Designing a nanobody against a glucitol/sorbitol-specific IIA component

The target is the PTS system glucitol/sorbitol-specific IIA component from Negativicutes.

Target sequence: MIIVKYRVAFTAIGDFALQLLQTRGSLIIFDKDVPYAYENMVLSHTKGDLKEDVAPGDTVLIAEREYTVARVGADANKNLRTHGHATLLFAESDDSEELRPGEILLTGARFPRIMVGDLLEIF

Starting nanobody, numbered sequentially: QLQLVESGGGLVQAGGSMRLSCAASGSISRDIMGWHRQAPGKQRELVAAILDTAPSYDDSVKGRFTISRDNTKNTVYLQMNSLKVEDTAVYYCARIEFTASGIIHYWGQGTQVTVSS

A model of the two together, with the target as the first chain:
Amino acid sequence: MIIVKYRVAFTAIGDFALQLLQTRGSLIIFDKDVPYAYENMVLSHTKGDLKEDVAPGDTVLIAEREYTVARVGADANKNLRTHGHATLLFAESDDSEELRPGEILLTGARFPRIMVGDLLEIF
Amino acid sequence: QLQLVESGGGLVQAGGSMRLSCAASGSISRDIMGWHRQAPGKQRELVAAILDTAPSYDDSVKGRFTISRDNTKNTVYLQMNSLKVEDTAVYYCARIEFTASGIIHYWGQGTQVTVSS
Repeated sequence: MIIVKYRVAFTAIGDFALQLLQTRGSLIIFDKDVPYAYENMVLSHTKGDLKEDVAPGDTVLIAEREYTVARVGADANKNLRTHGHATLLFAESDDSEELRPGEILLTGARFPRIMVGDLLEIF
Repeated sequence: QLQLVESGGGLVQAGGSMRLSCAASGSISRDIMGWHRQAPGKQRELVAAILDTAPSYDDSVKGRFTISRDNTKNTVYLQMNSLKVEDTAVYYCARIEFTASGIIHYWGQGTQVTVSS
């Protein structure tokens, strides 16, 4: 039996959030209102309930595109539980670049194409 | 511990230009960096922020101020054009971190900008 650890829907996309995905391979997500000065850099989503810690080997579906969790920063699970906050890093493979505490490294072939209403799910 | 040192402030006439610099003691290439200002008797408020190449601005400075960065020099800039007396403030550089507790700022010491009429 596969447990759905986390399931949320994107509610807003900052003006530069998808540009940052293309240029840095990263997305910043939150479930709370972000101060207006930072809104253009992040993706907002519905409040979720993280049932189990995100761990290496987990599957992440973003807008129906599949990714594998390679590494999890030391604070990422706490951040997800409190504000739905994470910085998702996308790479084709697990390189040795150091993770910051709130970061989660995902591996997959392509960046997600995200629209409002699309789901982020973690198994 | 990352340290941030602002420079470039001073006295300028209204309508003039000024460029602020913020030198970091280490790499800032993965960070959100920002400029805040604090006018006398007011709270510190965000002026501009930048992540990678994506800037964000307070409405009061849009079109007049430009934030930029040079990651090879670990430096963030604020180009301020068409300055107004209301822009008078101490300007602070910050590294901005999103955490479980909210948004945390790591401040520099500040540089005074004074715009005379």

All structures and effects described here are computational predictions, assessed at the binding interface, rather than measurements.

Trial 1. The starting design is the first reference. Its CDR2 Ser56 hydrogen-bonds to the backbone of target Ala37, and its CDR3 His105 to target Tyr38. How do S56T and H105Y together affect predicted affinity?

Result: Predicted affinity increases, and this design becomes the reference. Thr56 keeps the hydrogen bond and adds contact with target Met41, while Tyr105 only grazes target Tyr38. Threonine's extra methyl group may help, but neither substitution is tested alone.

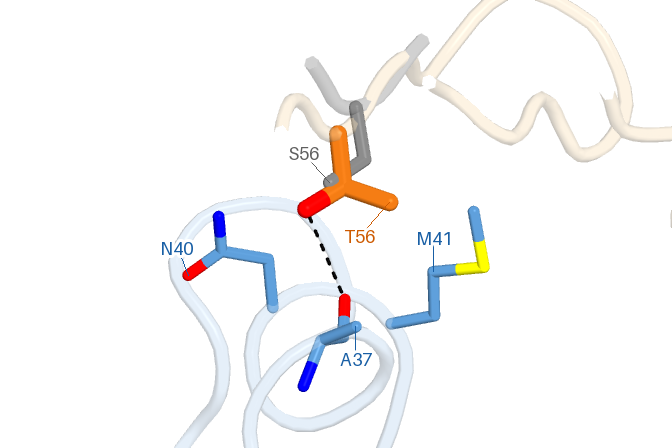
S56T near target Ala37, Asn40 and Met41, with the old side chain gray, the new one orange and target residues blue. Here and below, any dashes link polar atoms that lie close in one sampled model; a bond that most other predictions lack is treated as absent in the text.

Trial 2. Binder Ile32, in CDR1, lightly touches target Ile28, Tyr38 and Met41. Is I32F predicted to be beneficial, detrimental or neutral?

Result: Detrimental, so Ile32 stays. Phe32 rests against target Tyr38 and Met41, but binder Phe98 loses contact with target Ile28. The larger ring may disturb neighboring packing.

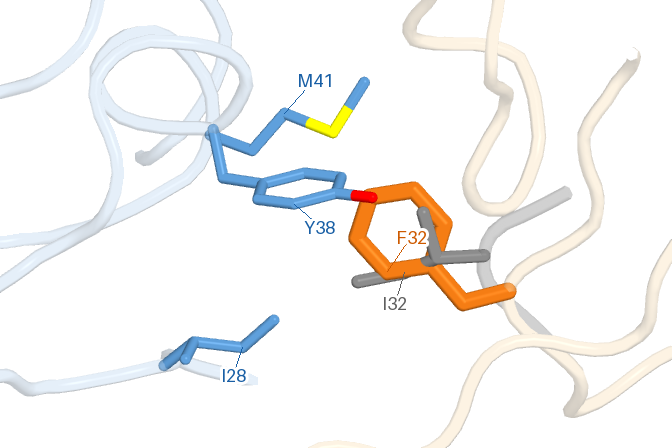
I32F beside target Ile28, Tyr38 and Met41.

Trial 3. Binder Phe98, in CDR3, lies against target Ile28, Phe30, Tyr38 and His85, a patch that binder Ile32 borders. Are I32E and F98N together expected to make the binder less effective?

Result: Yes, far less effective in the prediction, and the reference stands. No reliable binding arrangement emerges. A charge and a polar amide probably suit this greasy patch poorly, though their effects cannot be separated.

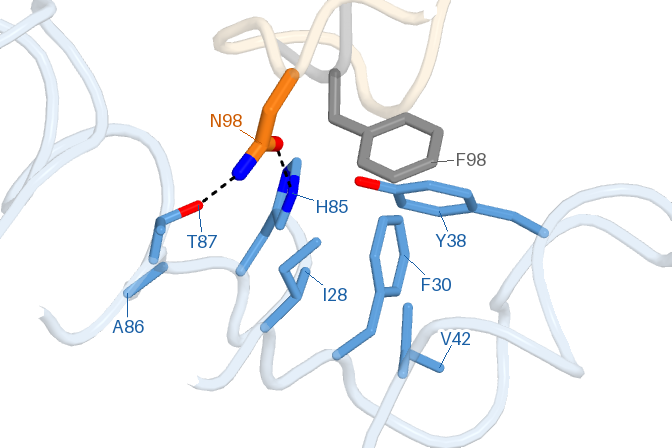
F98N among target Ile28, Phe30, Tyr38 and His85.

Trial 4. Binder Ala100, in CDR3, nestles against target Lys78, Asn79 and Thr82, and its backbone hydrogen-bonds to target Asn79 and His83. Does A100D make the modelled association less stable?

Result: Yes, it becomes less stable, and Ala100 stays. Asp100 forms a salt bridge with target Lys78 but loses the contacts with target Asn79. The charge pair apparently cannot replace alanine's close fit.

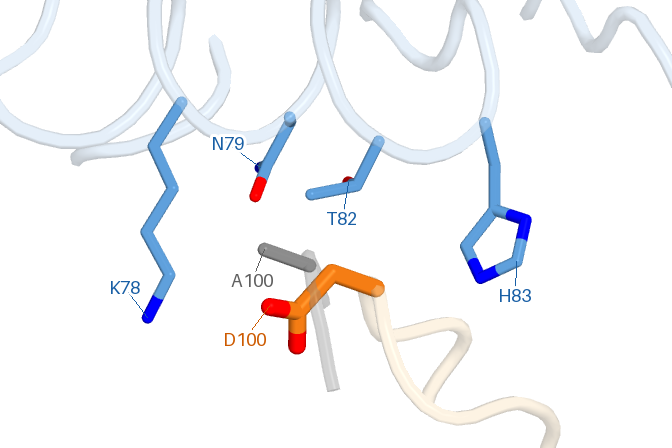
A100D with target Lys78, Asn79, Thr82 and His83.

Trial 5. Binder Ile32 and CDR2 Ala49 both brush target Tyr38 and Met41. What do I32R and A49V together do to predicted affinity?

Result: Predicted affinity decreases sharply, and neither is kept. The complex cannot be modelled with confidence. A charge beside hydrophobic residues, crowding from the added bulk, or both could be responsible.

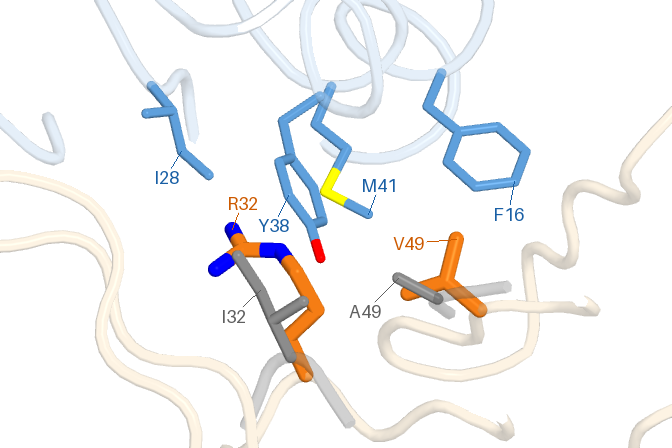
I32R and A49V near target Phe16, Ile28, Tyr38 and Met41.

Trial 6. Binder Arg30, in CDR1, forms a salt bridge with target Glu103. Despite their like charges, it also lies against target Arg100 and makes a backbone hydrogen bond to it. Which prediction fits R30Q: beneficial, detrimental or neutral?

Result: Strongly detrimental, so Arg30 remains. The binder's placement becomes uncertain, plausibly because neutral glutamine cannot supply the salt bridge.

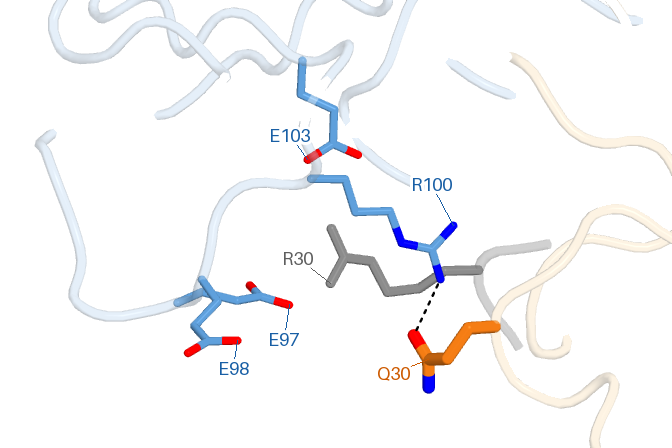
R30Q near target Glu97, Glu98, Arg100 and Glu103.

Trial 7. The binder's CDR1 Asp31 forms a salt bridge with target Arg100, and its CDR3 Ser101 skims target His83. Are D31Y and S101T together predicted to make binding less effective?

Result: Yes, less effective, and the reference is unchanged. Tyr31 leans on target Arg100 without pairing charges, and Thr101 makes no lasting contact. The lost salt bridge is a likely cause, though it is not isolated.

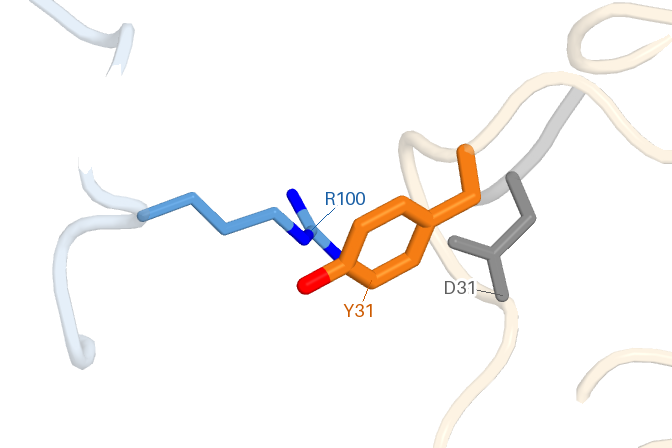
D31Y beside target Arg100.

Trial 8. Binder Ala100 sits against target Lys78, Asn79 and Thr82. Does A100L destabilize the modelled association?

Result: Yes, it becomes much less stable, and Ala100 is retained. No dependable bound structure emerges. Together with the aspartate result, this suggests there is little room for a larger side chain.

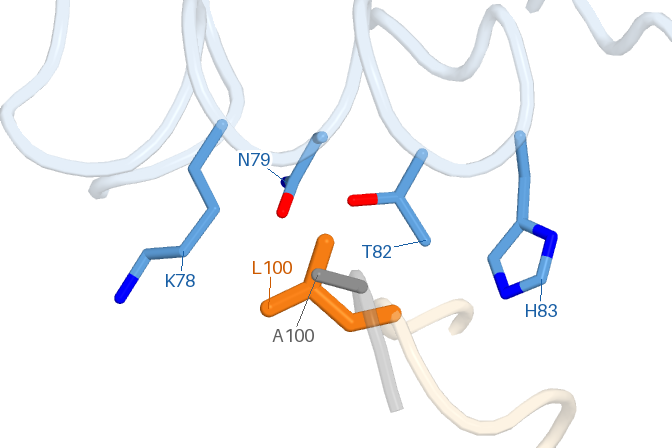
A100L with target Lys78, Asn79, Thr82 and His83.

Trial 9. Binder Arg30 pairs with target Glu103, and the backbone of binder Ala100 bonds to target Asn79 and His83. How does predicted affinity respond to R30D with A100T?

Result: It falls steeply, and both are discarded. The prediction settles on no clear arrangement. Aspartate may repel target Glu103, and branched threonine may crowd alanine's site, but their shares are unknown.

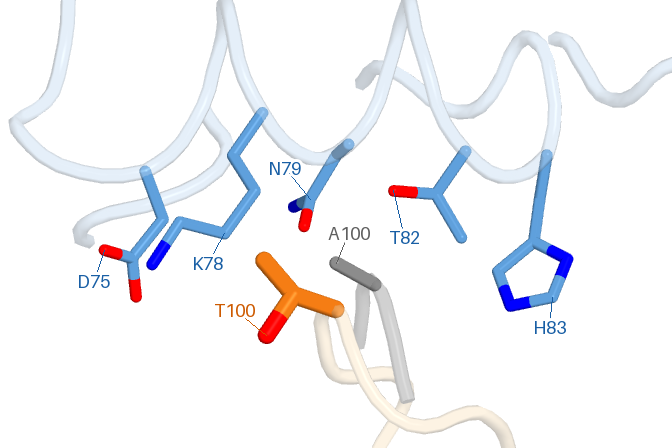
A100T near target Asp75, Lys78, Asn79, Thr82 and His83.

Trial 10. Binder Pro55, in CDR2, contacts target Phe16. Is the predicted effect of P55W beneficial, detrimental or neutral?

Result: Strongly beneficial, giving a new reference. Trp55 keeps the contact with target Phe16 and makes a backbone hydrogen bond to target Asn40, while binder Ala54 reaches target Met41. The broad indole ring probably covers the phenylalanine better than proline does.

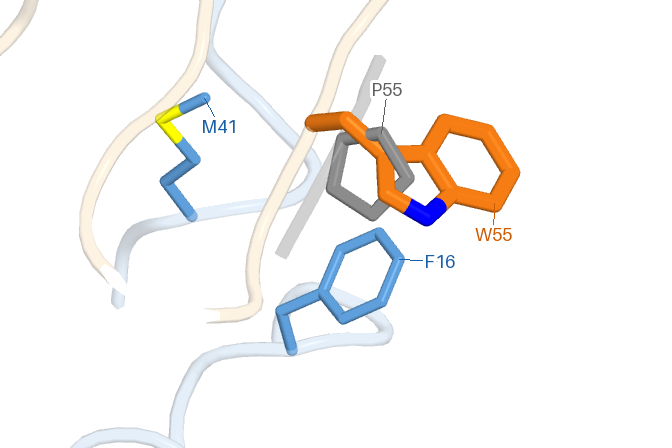
P55W beside target Phe16 and Met41.

Trial 11. Binder Trp55 contacts target Phe16 and Asn40, and binder Thr56 bonds to target Ala37. In CDR3, Ile104 and Tyr105 have no steady target partner. Are W55P, T56S, I104L and Y105H together expected to make the binder less effective?

Result: Yes, predicted binding is far less effective, and the reference holds. His105 regains its hydrogen bond to target Tyr38, but the bonds to target Asn40 and Ala37 disappear. Undoing the earlier gains probably explains the drop, although I104L could contribute.

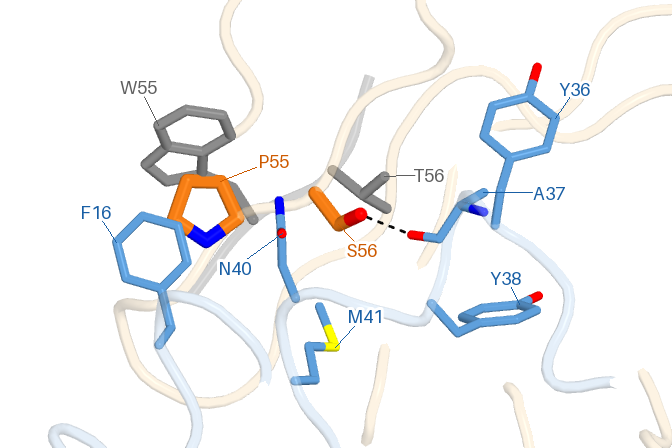
T56S and W55P near target Phe16, Ala37, Asn40 and Met41.

Trial 12. Binder Leu51, in CDR2, touches target Leu20, Arg24 and Met41, while binder Thr56 bonds to the backbone of target Ala37. Do L51W and T56S make the modelled association less stable?

Result: Yes, far less stable, so the pair is dropped. There is no trustworthy structure to explain why. Tryptophan may fit poorly in these surroundings, or threonine's methyl group may be missed.

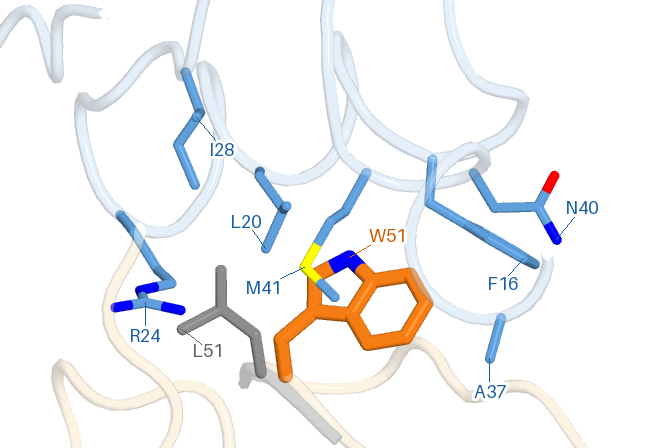
L51W near target Leu20, Arg24, Ile28 and Met41.

Trial 13. Binder Leu51 and Asp52 both touch target Leu20 and Arg24, and the aspartate hydrogen-bonds to target Thr23. The binder's CDR2 Ile50 and CDR3 Gly102 make no consistent contact. How do I50L, L51W, D52Y and G102L together affect predicted affinity?

Result: Predicted affinity increases, and all four enter the reference. Trp51 spans target Leu20, Ser26, Ile28 and Met41, the last of which binder Leu50 grazes. Tyr52 stays against target Leu20 and Arg24 without the hydrogen bond. Leu102 reaches target Phe30, Asp33, Pro35 and His83. Wider hydrophobic coverage probably helps, but no single substitution can be credited. The contrast with trial 12 shows that a design carrying Trp51 can fare very differently depending on its other residues.

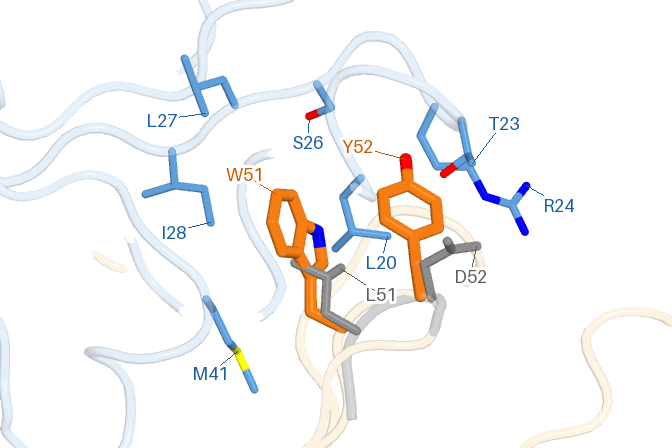
L51W and D52Y among target Leu20, Thr23, Arg24, Ser26, Ile28 and Met41.

Trial 14. Binder Trp51 and Leu102 make the contacts just described, binder Thr56 touches target Ala37 and Met41, and CDR3 Ile96 meets target Tyr38. Is the combination W51L, T56S, I96A and L102G predicted to be beneficial, detrimental or neutral?

Result: Detrimental, and none is kept. Leu51 falls short of target Ser26 and Ile28, and Ser56 keeps only its hydrogen bond. Ala96 and Gly102 scarcely reach target Tyr38 and His83, respectively. Shrinking all four residues likely sacrifices useful packing.

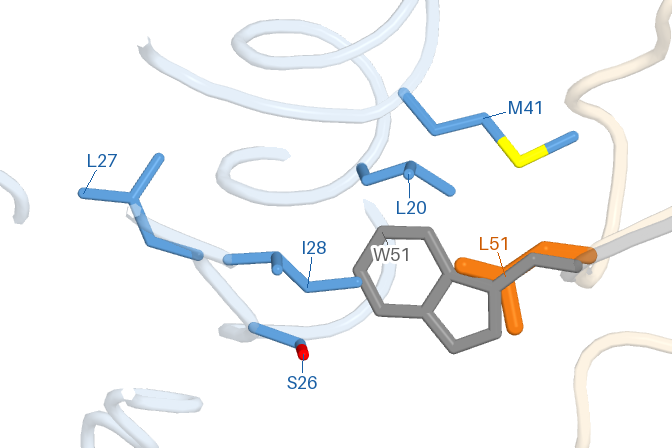
W51L near target Leu20, Ser26, Ile28 and Met41.

Trial 15. In the binder's CDR3, Ile103 rests on target Pro35 and Tyr38, while Ile104 has no regular partner. Are I103V and I104T together predicted to make binding less effective?

Result: No, more effective, and this design becomes the reference. Val103 touches the same residues only lightly, and Thr104 makes no steady contact, so the contacts do not explain the gain.

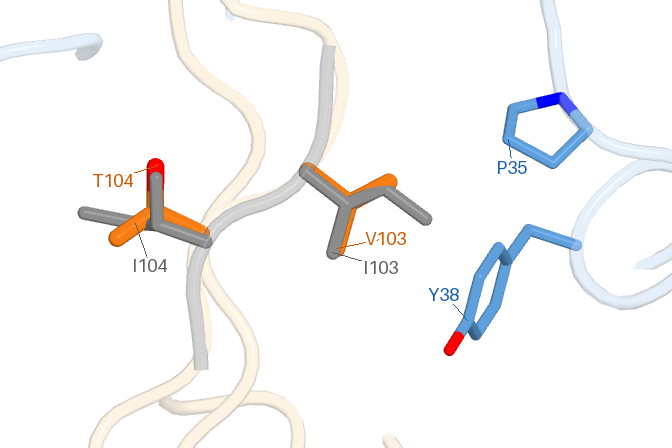
I103V and I104T with target Pro35 and Tyr38.

Trial 16. Binder Phe98 sits among target Ile28, Phe30, Tyr38 and His85. Does F98W make the modelled association less stable?

Result: Yes, much less stable, so Phe98 stays. Trp98 gains contact with target Pro35 and a backbone hydrogen bond to target Asn79, but loses target Ile28. Binder Thr99 also loses its backbone bond to target His85. The larger ring may shift the loop out of its favored fit.

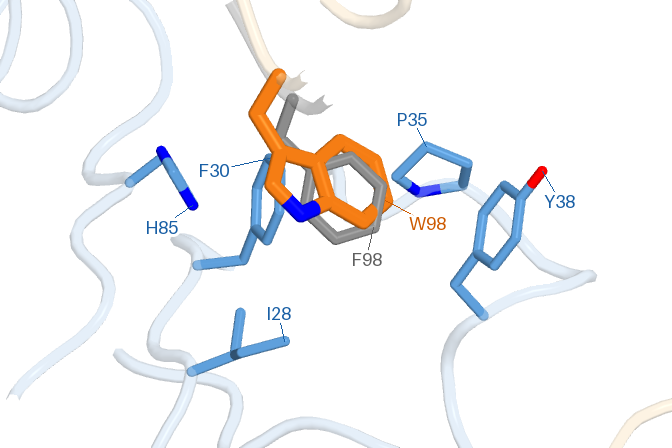
F98W among target Ile28, Phe30, Pro35, Tyr38 and His85.

The best design overall comes from trial 15 and is predicted to bind far better than the start. It carries I50L, L51W, D52Y, P55W, S56T, G102L, I103V, I104T and H105Y.

Final sequence: QLQLVESGGGLVQAGGSMRLSCAASGSISRDIMGWHRQAPGKQRELVAALWYTAWTYDDSVKGRFTISRDNTKNTVYLQMNSLKVEDTAVYYCARIEFTASLVTYYWGQGTQVTVSS

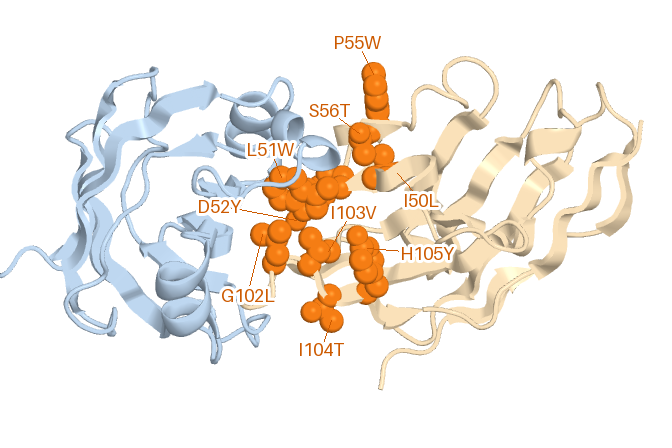
The final complex, with the target pale blue, the binder pale orange and side chains that differ from the start as orange spheres.

Against this target, the predictions favor broad hydrophobic contact from CDR2. The clearest case is binder Trp55 against target Phe16. Binder Trp51, Tyr52 and Thr56, which between them cover target Leu20, Ile28 and Met41, are supported only in combinations. In CDR3, the predictions favor phenylalanine at 98 for the patch around target Phe30 and Tyr38, and a small alanine at 100, whose backbone bonds to the target. Nonpolar Ile96 and Leu102 extend that loop's contact, though neither is tested alone. In CDR1, they favor complementary charges: Arg30 for target Glu103 and, less certainly, Asp31 for target Arg100.

The predictions disfavor removing those charges, enlarging binder Ala100, or replacing binder Phe98 with tryptophan or binder Ile32 with phenylalanine. Combinations that put a charge at binder position 32 also fare badly. An added contact appears to be of little use when it displaces a good existing fit.